# A nanobody against a DUF2188 domain-containing protein

The surface this nanobody covers is made of two segments of the target, each a loop leading into a strand. One carries a lysine and a pair of glycines, which leave its backbone open to approach. The other offers a phenylalanine, small nonpolar side chains and a strand edge. The target is a DUF2188 domain-containing protein from Gammaproteobacteria, and the sequence may be just one domain of it.

Target sequence: MSVIMKCTTKARIRILKGGWQVAEDDDESKYVKNLAVNLSIVGNEKNGYHLLMEPEGCFVADSHYESIAEAKEDASDSLGVKDSDWV

Starting nanobody: QVQLVESGGGLVQPRGSLRLSCAASGFTVLDAYMSWYRQAPGKEREMVSTIIKGKNQSNYSDSVKGRFTISRDNAKNTVYLHMNSLKPEDTAVYYCNADGEDIDPWGQGTQVTVSS

The predicted pose of the binder on its target:
């Protein structure tokens, strides 16, 4: 799949037994780390688009969308990524 | 009684596809972190994929990203692993696991063999 755009941000990441998730704002657990997160949107109109999120040292998260706009909306909602952050 | 039952393993050709199923009873799959692990002979069990409790987020190990997809069917209380572009190194016993409140069950495993 071709890479359409990328960005990097920092986020509070809760480490899980089998993965990770974005930590809730009030999560004070020792399993929460402040990590760099690499994001990319890949795919095309025919097969749809994937938002890939990869915190440093963590497995990739992969979510599928019908449009780039939906993928960007997830990144904004989850990690606060702005449209101008994408390259 | 909390139970996970895997099915769908078998013998498949390289570059082939297979769908594994994990039927859960005694708890709701949406309320747990549902994972697939695999173990090849002589190797440690490794995480393959996890679908996050209550969210539309799935994590994948580097060895399977882009090839495997985990999904959840809440109506059937079942989790799937859709495996594409299979390689001989995917040969292993695949285990389903749930991590929820006061539960950590494992299934019996299902054998996947990718021939050459």
């Amino acid at each position: 799949m071709s890479v359409i755009m990328k960005c990097t941000t920092k986020a509070r990441i809760r480490i899980l037994k089998g993965g990770w998730q974005v930590a809730e704002d009030d999560d004070e657990s020792k399993y929460v780390k402040n990590l760099a997160v690499n994001l990319s949107i890949v795919g095309n109109e025919k097969n749809g688009y994937h938002l890939l999120m990869e915190p440093e040292g963590c497995f990739v998260a992969d979510s599928h969308y019908e449009s780039i706009a939906e993928a960007k909306e997830d990144a904004s909602d989850s990690l606060g990524v702005k449209d101008s952050d994408w390259v | 009684q909390v139970q996970l039952v895997e099915s769908g393993g078998g013998l498949v050709q390289p570059r082939g596809s297979l769908r594994l199923s994990c039927a859960a009873s005694g708890f709701t799959v949406l309320d747990a972190y549902m994972s697939w692990y695999r173990q090849a002979p002589g190797k440690e069990r490794e995480m393959v994929s996890t679908i996050i409790k209550g969210k539309n987020q799935s994590n994948y190990s580097d060895s399977v990203k882009g090839r495997f997809t985990i999904s959840r069917d809440n109506a059937k209380n079942t989790v799937y692993l859709h495996m594409n572009s299979l390689k001989p190194e995917d040969t292993a016993v695949y285990y389903c696991n749930a991590d929820g409140e006061d539960i950590d069950p494992w299934g019996q495993g299902t054998q996947v063999t990718v021939s050459s």

Every structure and binding effect described here is predicted by a model, not measured. Residues are numbered sequentially along each chain, without an antibody numbering scheme.

At the start, the binder's CDR2 lies across both segments, its backbone pairing with the target's Asp62. From CDR1, Tyr33 reaches target Leu16 and Gln21, while Asn97 and Asp104 of CDR3 hold target Lys17. Each round edits the best design so far, called the parent.

## 1. T50S+I52F

With T50S+I52F, predicted affinity falls sharply. In the parent's CDR2, Thr50 rests against target Gly18 and hydrogen-bonds to its backbone, and Ile52 leans on target Gln21. The model cannot place the variant reliably. Serine gives up a methyl group and phenylalanine adds bulk, so either could spoil a close fit. The parent stays.

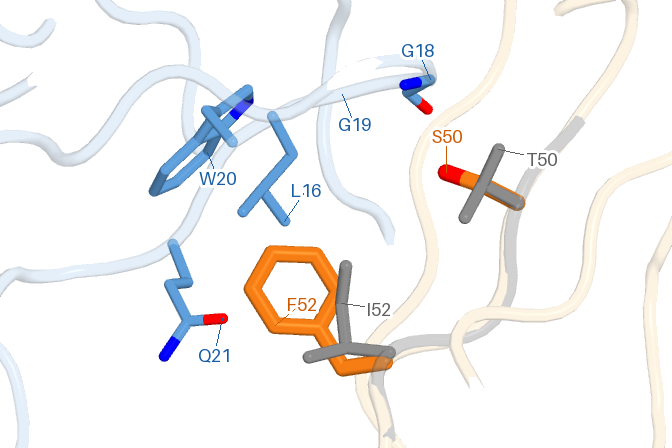
T50S+I52F laid onto the parent's pose near target Gly18 and Gln21, with old side chains gray, new ones orange and target residues blue. These views use one predicted model apiece and draw its polar contacts as dashes; only those that persist from model to model count as bonds in the text.

## 2. S58K+N59M

S58K+N59M raises computed binding. Binder position 58 keeps its backbone hydrogen bond to target Asp62. Asn59 touched target Gly19 and bonded to the Trp20 backbone; Met59 instead spreads across Gly19, Trp20, Phe59 and Ala61, a largely nonpolar patch suited to a flexible, hydrophobic chain.

Framework Tyr37 also gains a hold on target Lys17 and Gly18, while binder Gln57 and Tyr60 lose hydrogen bonds. Both edits are carried forward.

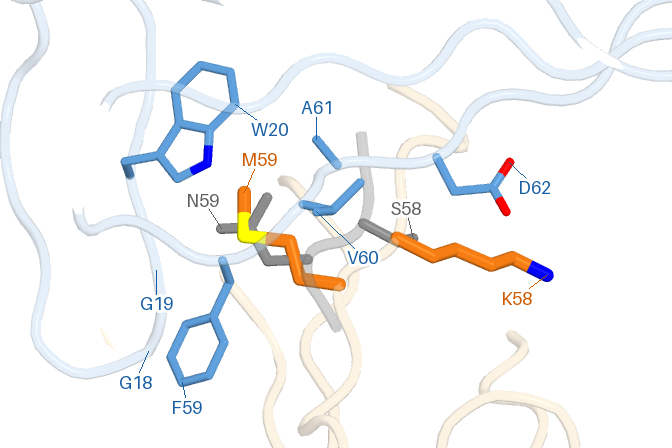
S58K+N59M beside target Gly19, Trp20, Phe59, Ala61 and Asp62.

## 3. S35A+D104Y

The S35A+D104Y variant is less likely to bind, by the model. Ser35 in CDR1 only grazed target Gly18, but Asp104 formed a salt bridge with target Lys17. Neither replacement keeps a lasting contact, and binder Tyr37 loses its bonds to the loop backbone. The missing charge is the likelier cause, though the edits are not separated. Both are dropped.

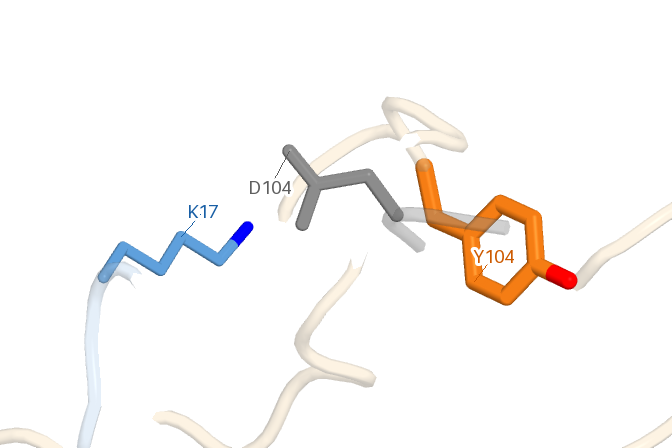
D104Y next to target Lys17.

## 4. M59Y+D99N

Computed binding drops steeply with M59Y+D99N. The parent's Met59 covers the nonpolar patch, and Asp99 in CDR3 bonds to the backbone of target Lys17 and Gly18. The variant has no dependable placement. A rigid ring may not fit where methionine bends, but the D99N edit could contribute. Neither is kept.

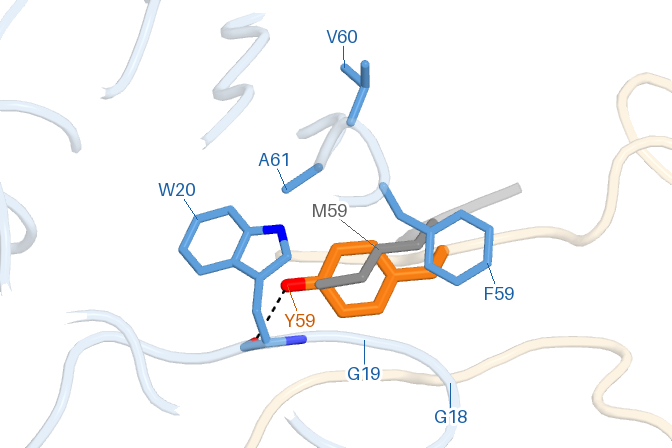
M59Y at the patch around target Gly19, Trp20, Phe59 and Ala61.

## 5. T50F

T50F alone makes predicted affinity fall a long way. Phenylalanine cannot supply threonine's hydrogen bond to target Gly18, and probably finds too little room against that backbone. The model settles on no convincing complex, and Thr50 remains.

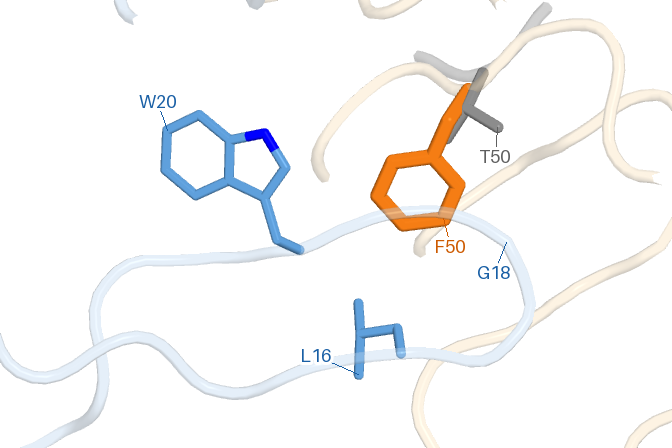
T50F near target Leu16, Gly18 and Trp20.

## 6. S35Y+K58Q

After S35Y+K58Q, computed binding goes down. Gln58 preserves the backbone bond to target Asp62. Tyr35 merely brushes target Leu16 and Lys17, while binder Tyr33 loses Leu16 and Gln21, and Tyr37 loses its bond to Gly18. The new ring may crowd these neighbours, though the lost charge at 58 could also matter. The parent stands.

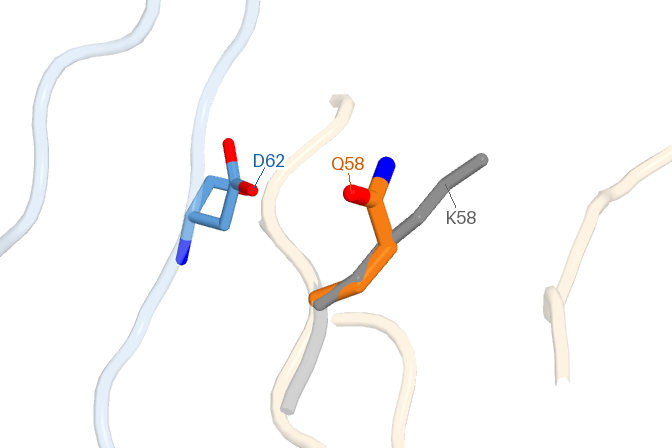
K58Q opposite target Asp62.

## 7. D99Y

D99Y leaves predicted affinity about level. The tyrosine trades aspartate's bonds to the Lys17–Gly18 backbone for contacts with target Arg14, Gln21, Glu24 and Asp27, and binder Tyr37 lets go of Gly18. Gains and losses seem to cancel, and the edit is not adopted.

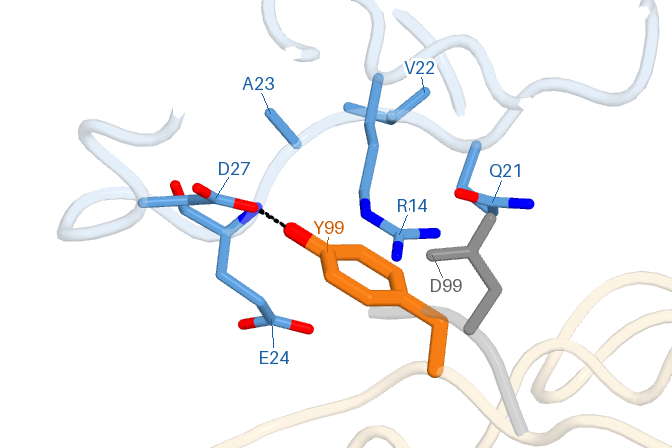
D99Y near target Arg14, Gln21, Glu24 and Asp27, with the old binder laid onto the new pose.

## 8. K58N+M59P

By the model, K58N+M59P is far less likely to bind. The parent's strand pairing and methionine packing give way to an uncertain placement. Proline lacks both methionine's reach and a backbone NH, and may distort the strand where it meets target Asp62, although its effect is not isolated. Both edits are discarded.

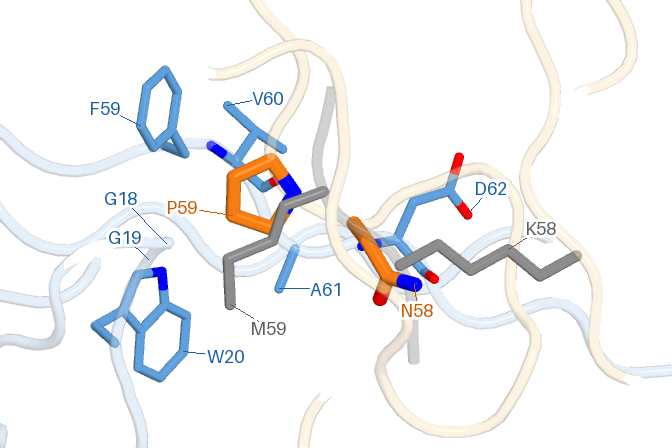
K58N+M59P laid onto the parent's pose near target Trp20, Phe59 and Asp62.

## 9. Y33D+K58S

Y33D+K58S brings a large fall in predicted affinity. Ser58 still pairs with target Asp62, but Asp33 keeps none of tyrosine's contacts with target Leu16 and Gln21. Binder Tyr37 leaves the glycine loop, and new backbone bonds to target Val60 and His64 do not compensate. A carboxylate may be poorly suited to lie beside Leu16. The parent is retained.

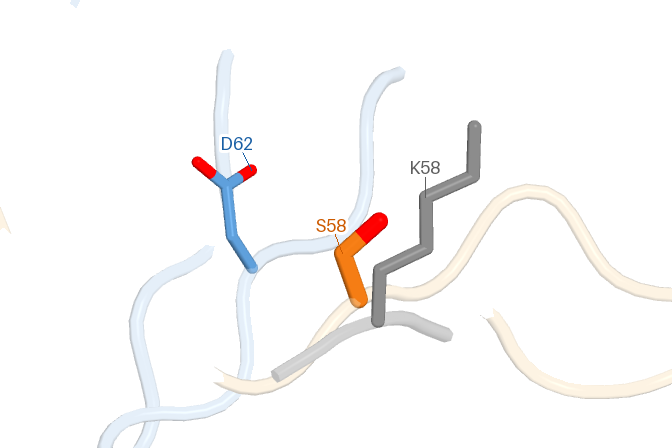
K58S facing target Asp62.

## 10. D99H

Computed binding is essentially unchanged by D99H. Histidine makes no lasting contact with the target, which suggests that aspartate's bonds to Lys17 and Gly18 bring little net benefit. Asp99 stays.

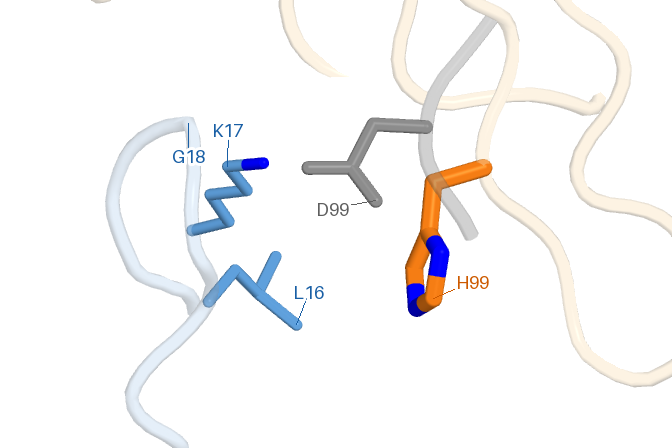
D99H near target Leu16, Lys17 and Gly18.

## 11. D99L

Predicted affinity rises with D99L. Leucine gives up the same backbone bonds and only skims target Leu16, so the contacts do not explain the gain. This variant becomes the parent.

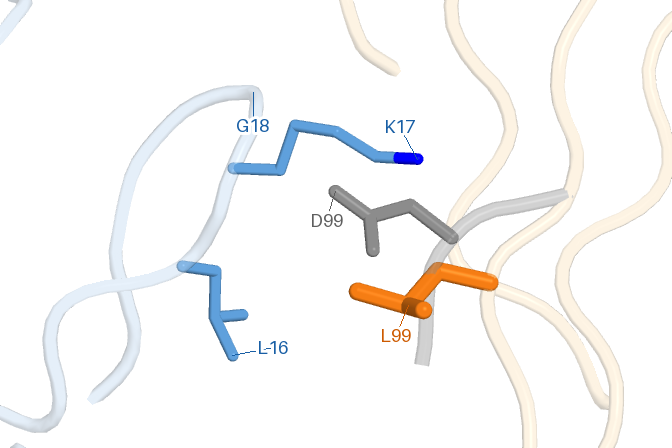
D99L beside target Leu16, Lys17 and Gly18.

## 12. K58S+I103F

K58S+I103F lowers computed binding. The backbone bond from 58 to target Asp62 survives, and CDR3 position 103 has no persistent target contact before or after. Lysine may offer a loose attraction to the acidic target, or phenylalanine may disturb CDR3; the contacts cannot decide. Neither edit is kept.

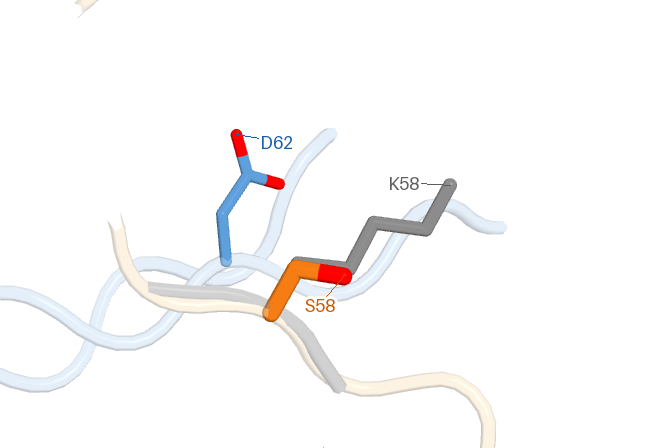
K58S alongside target Asp62.

## 13. T50M+K55Y

With T50M+K55Y, computed binding goes down heavily. Met50 touches target Leu16 in place of bonding to Gly18, and Tyr55 loses lysine's faint contact with target Asp74 and Ser78. The binder shifts, with Tyr33 leaving Leu16 and Tyr37 losing its bonds to the loop backbone. This again suggests limited room at 50, though K55Y may share the cost. The parent holds.

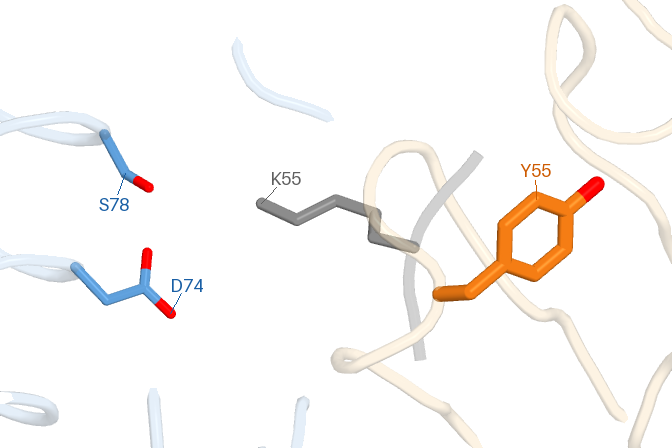
K55Y near target Asp74 and Ser78.

## 14. Y33N

Y33N makes the design more likely to bind, by the model. In this parent, Tyr33 only lies against target Leu16. Asparagine keeps that contact and hydrogen-bonds to target Gln21, although binder Asn97 loses its bond to Lys17. A compact, neutral amide seems a good partner for the glutamine. The edit is carried forward.

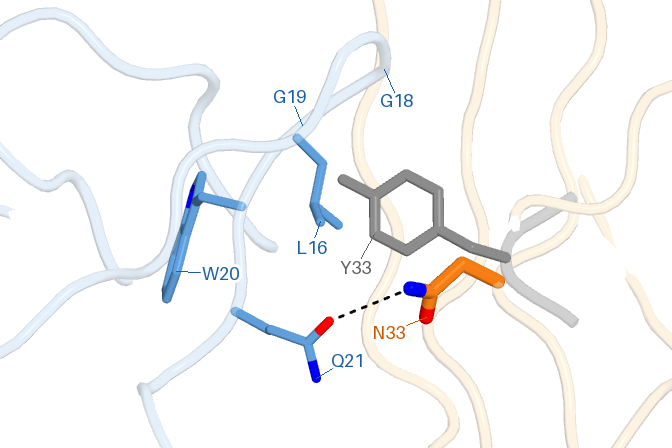
Y33N near target Leu16 and Gln21.

## 15. M59N

Under M59N, a return to the starting residue, predicted affinity falls severely. Asparagine only brushes the patch that methionine covered, and restored hydrogen bonds from binder Gln57 and Tyr60 do not make up for it. This single edit shows the value of Met59, probably through burial of nonpolar surface. Methionine stays.

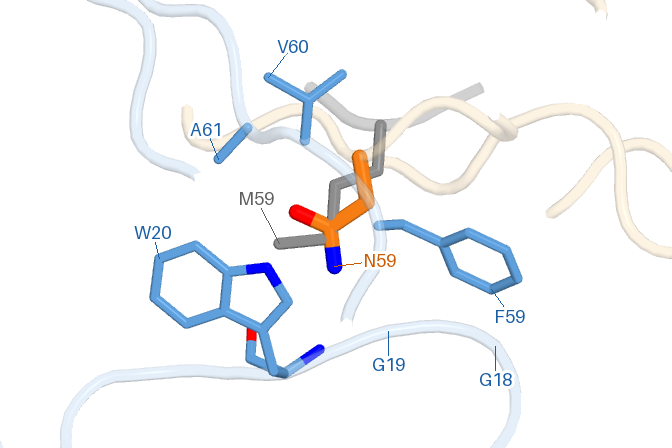
M59N against target Gly19, Trp20, Phe59 and Ala61.

## 16. L30I+L99E

Computed binding goes up with L30I+L99E. CDR1 position 30 has no lasting target contact in either form. Leu99 grazed target Gly18, whereas Glu99 grazes Leu16 and Lys17, and binder Asn97 regains its bond to that lysine. A negative charge near Lys17 may help, but neither edit can take sole credit. Both enter the parent.

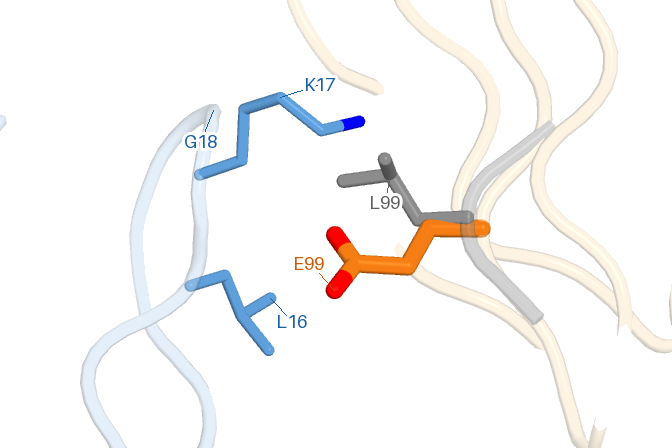
L99E near target Leu16, Lys17 and Gly18.

## 17. N33Q

N33Q causes predicted affinity to fall. Glutamine touches target Leu16 but loses asparagine's hydrogen bond to Gln21, and new contacts from binder Thr50 and Glu99 do not offset this. The extra methylene probably misplaces the amide. Asn33 remains.

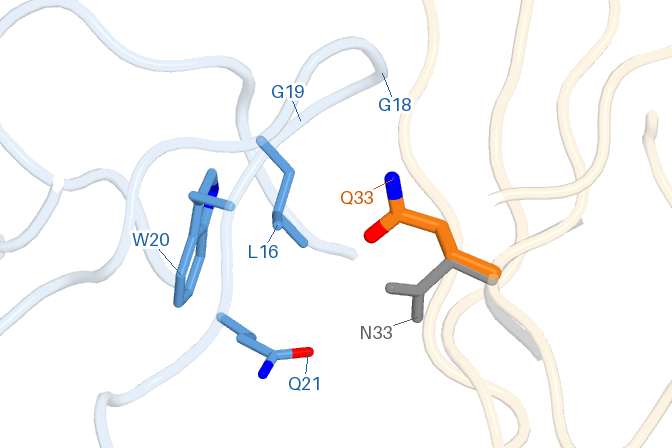
N33Q beside target Leu16 and Gln21.

## What the target favors

The best design is that of round 16, which carries L30I+Y33N+S58K+N59M+D99E. Its predicted affinity is far above that of the start, and its interface is modelled with confidence.

Final nanobody: QVQLVESGGGLVQPRGSLRLSCAASGFTVIDANMSWYRQAPGKEREMVSTIIKGKNQKMYSDSVKGRFTISRDNAKNTVYLHMNSLKPEDTAVYYCNAEGEDIDPWGQGTQVTVSS

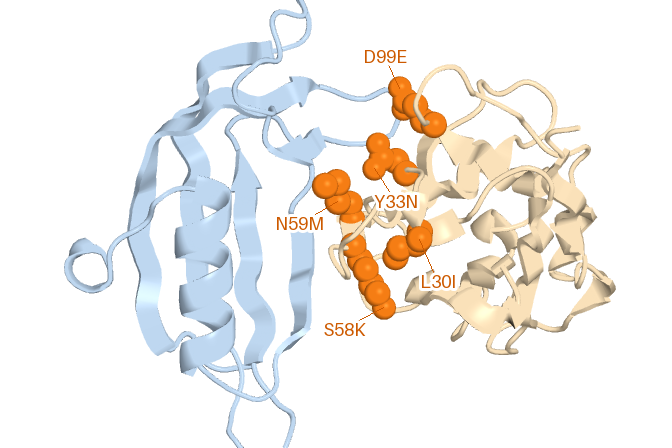
The final complex, with the target pale blue, the binder pale orange and side chains that differ from the start as orange spheres.

The predictions favor a flexible, hydrophobic methionine at binder position 59, lying over target Gly19, Trp20, Phe59 and Ala61. Beside it, position 58 pairs through its backbone with target Asp62. Lysine is the preferred residue there, although it is never tested alone.

The target's glycine loop appears to want close hydrogen-bond partners: a small threonine at binder position 50 and the framework's Tyr37, with Met47 resting against Gly18 and Phe59. Target Lys17 is held by binder Asn97, the negative charge of Asp104 and the ring of Trp106. Target Gln21 is best met by a short, neutral amide at 33. Position 99 is tolerant, with leucine or glutamate in the better designs.

The clearest things to avoid are bulk at 50, asparagine at 59 and the longer glutamine at 33. On the weaker evidence of paired edits, the predictions also disfavor a ring or proline at 59, aspartate at 33, a large side chain at 35 and loss of the charge at 104.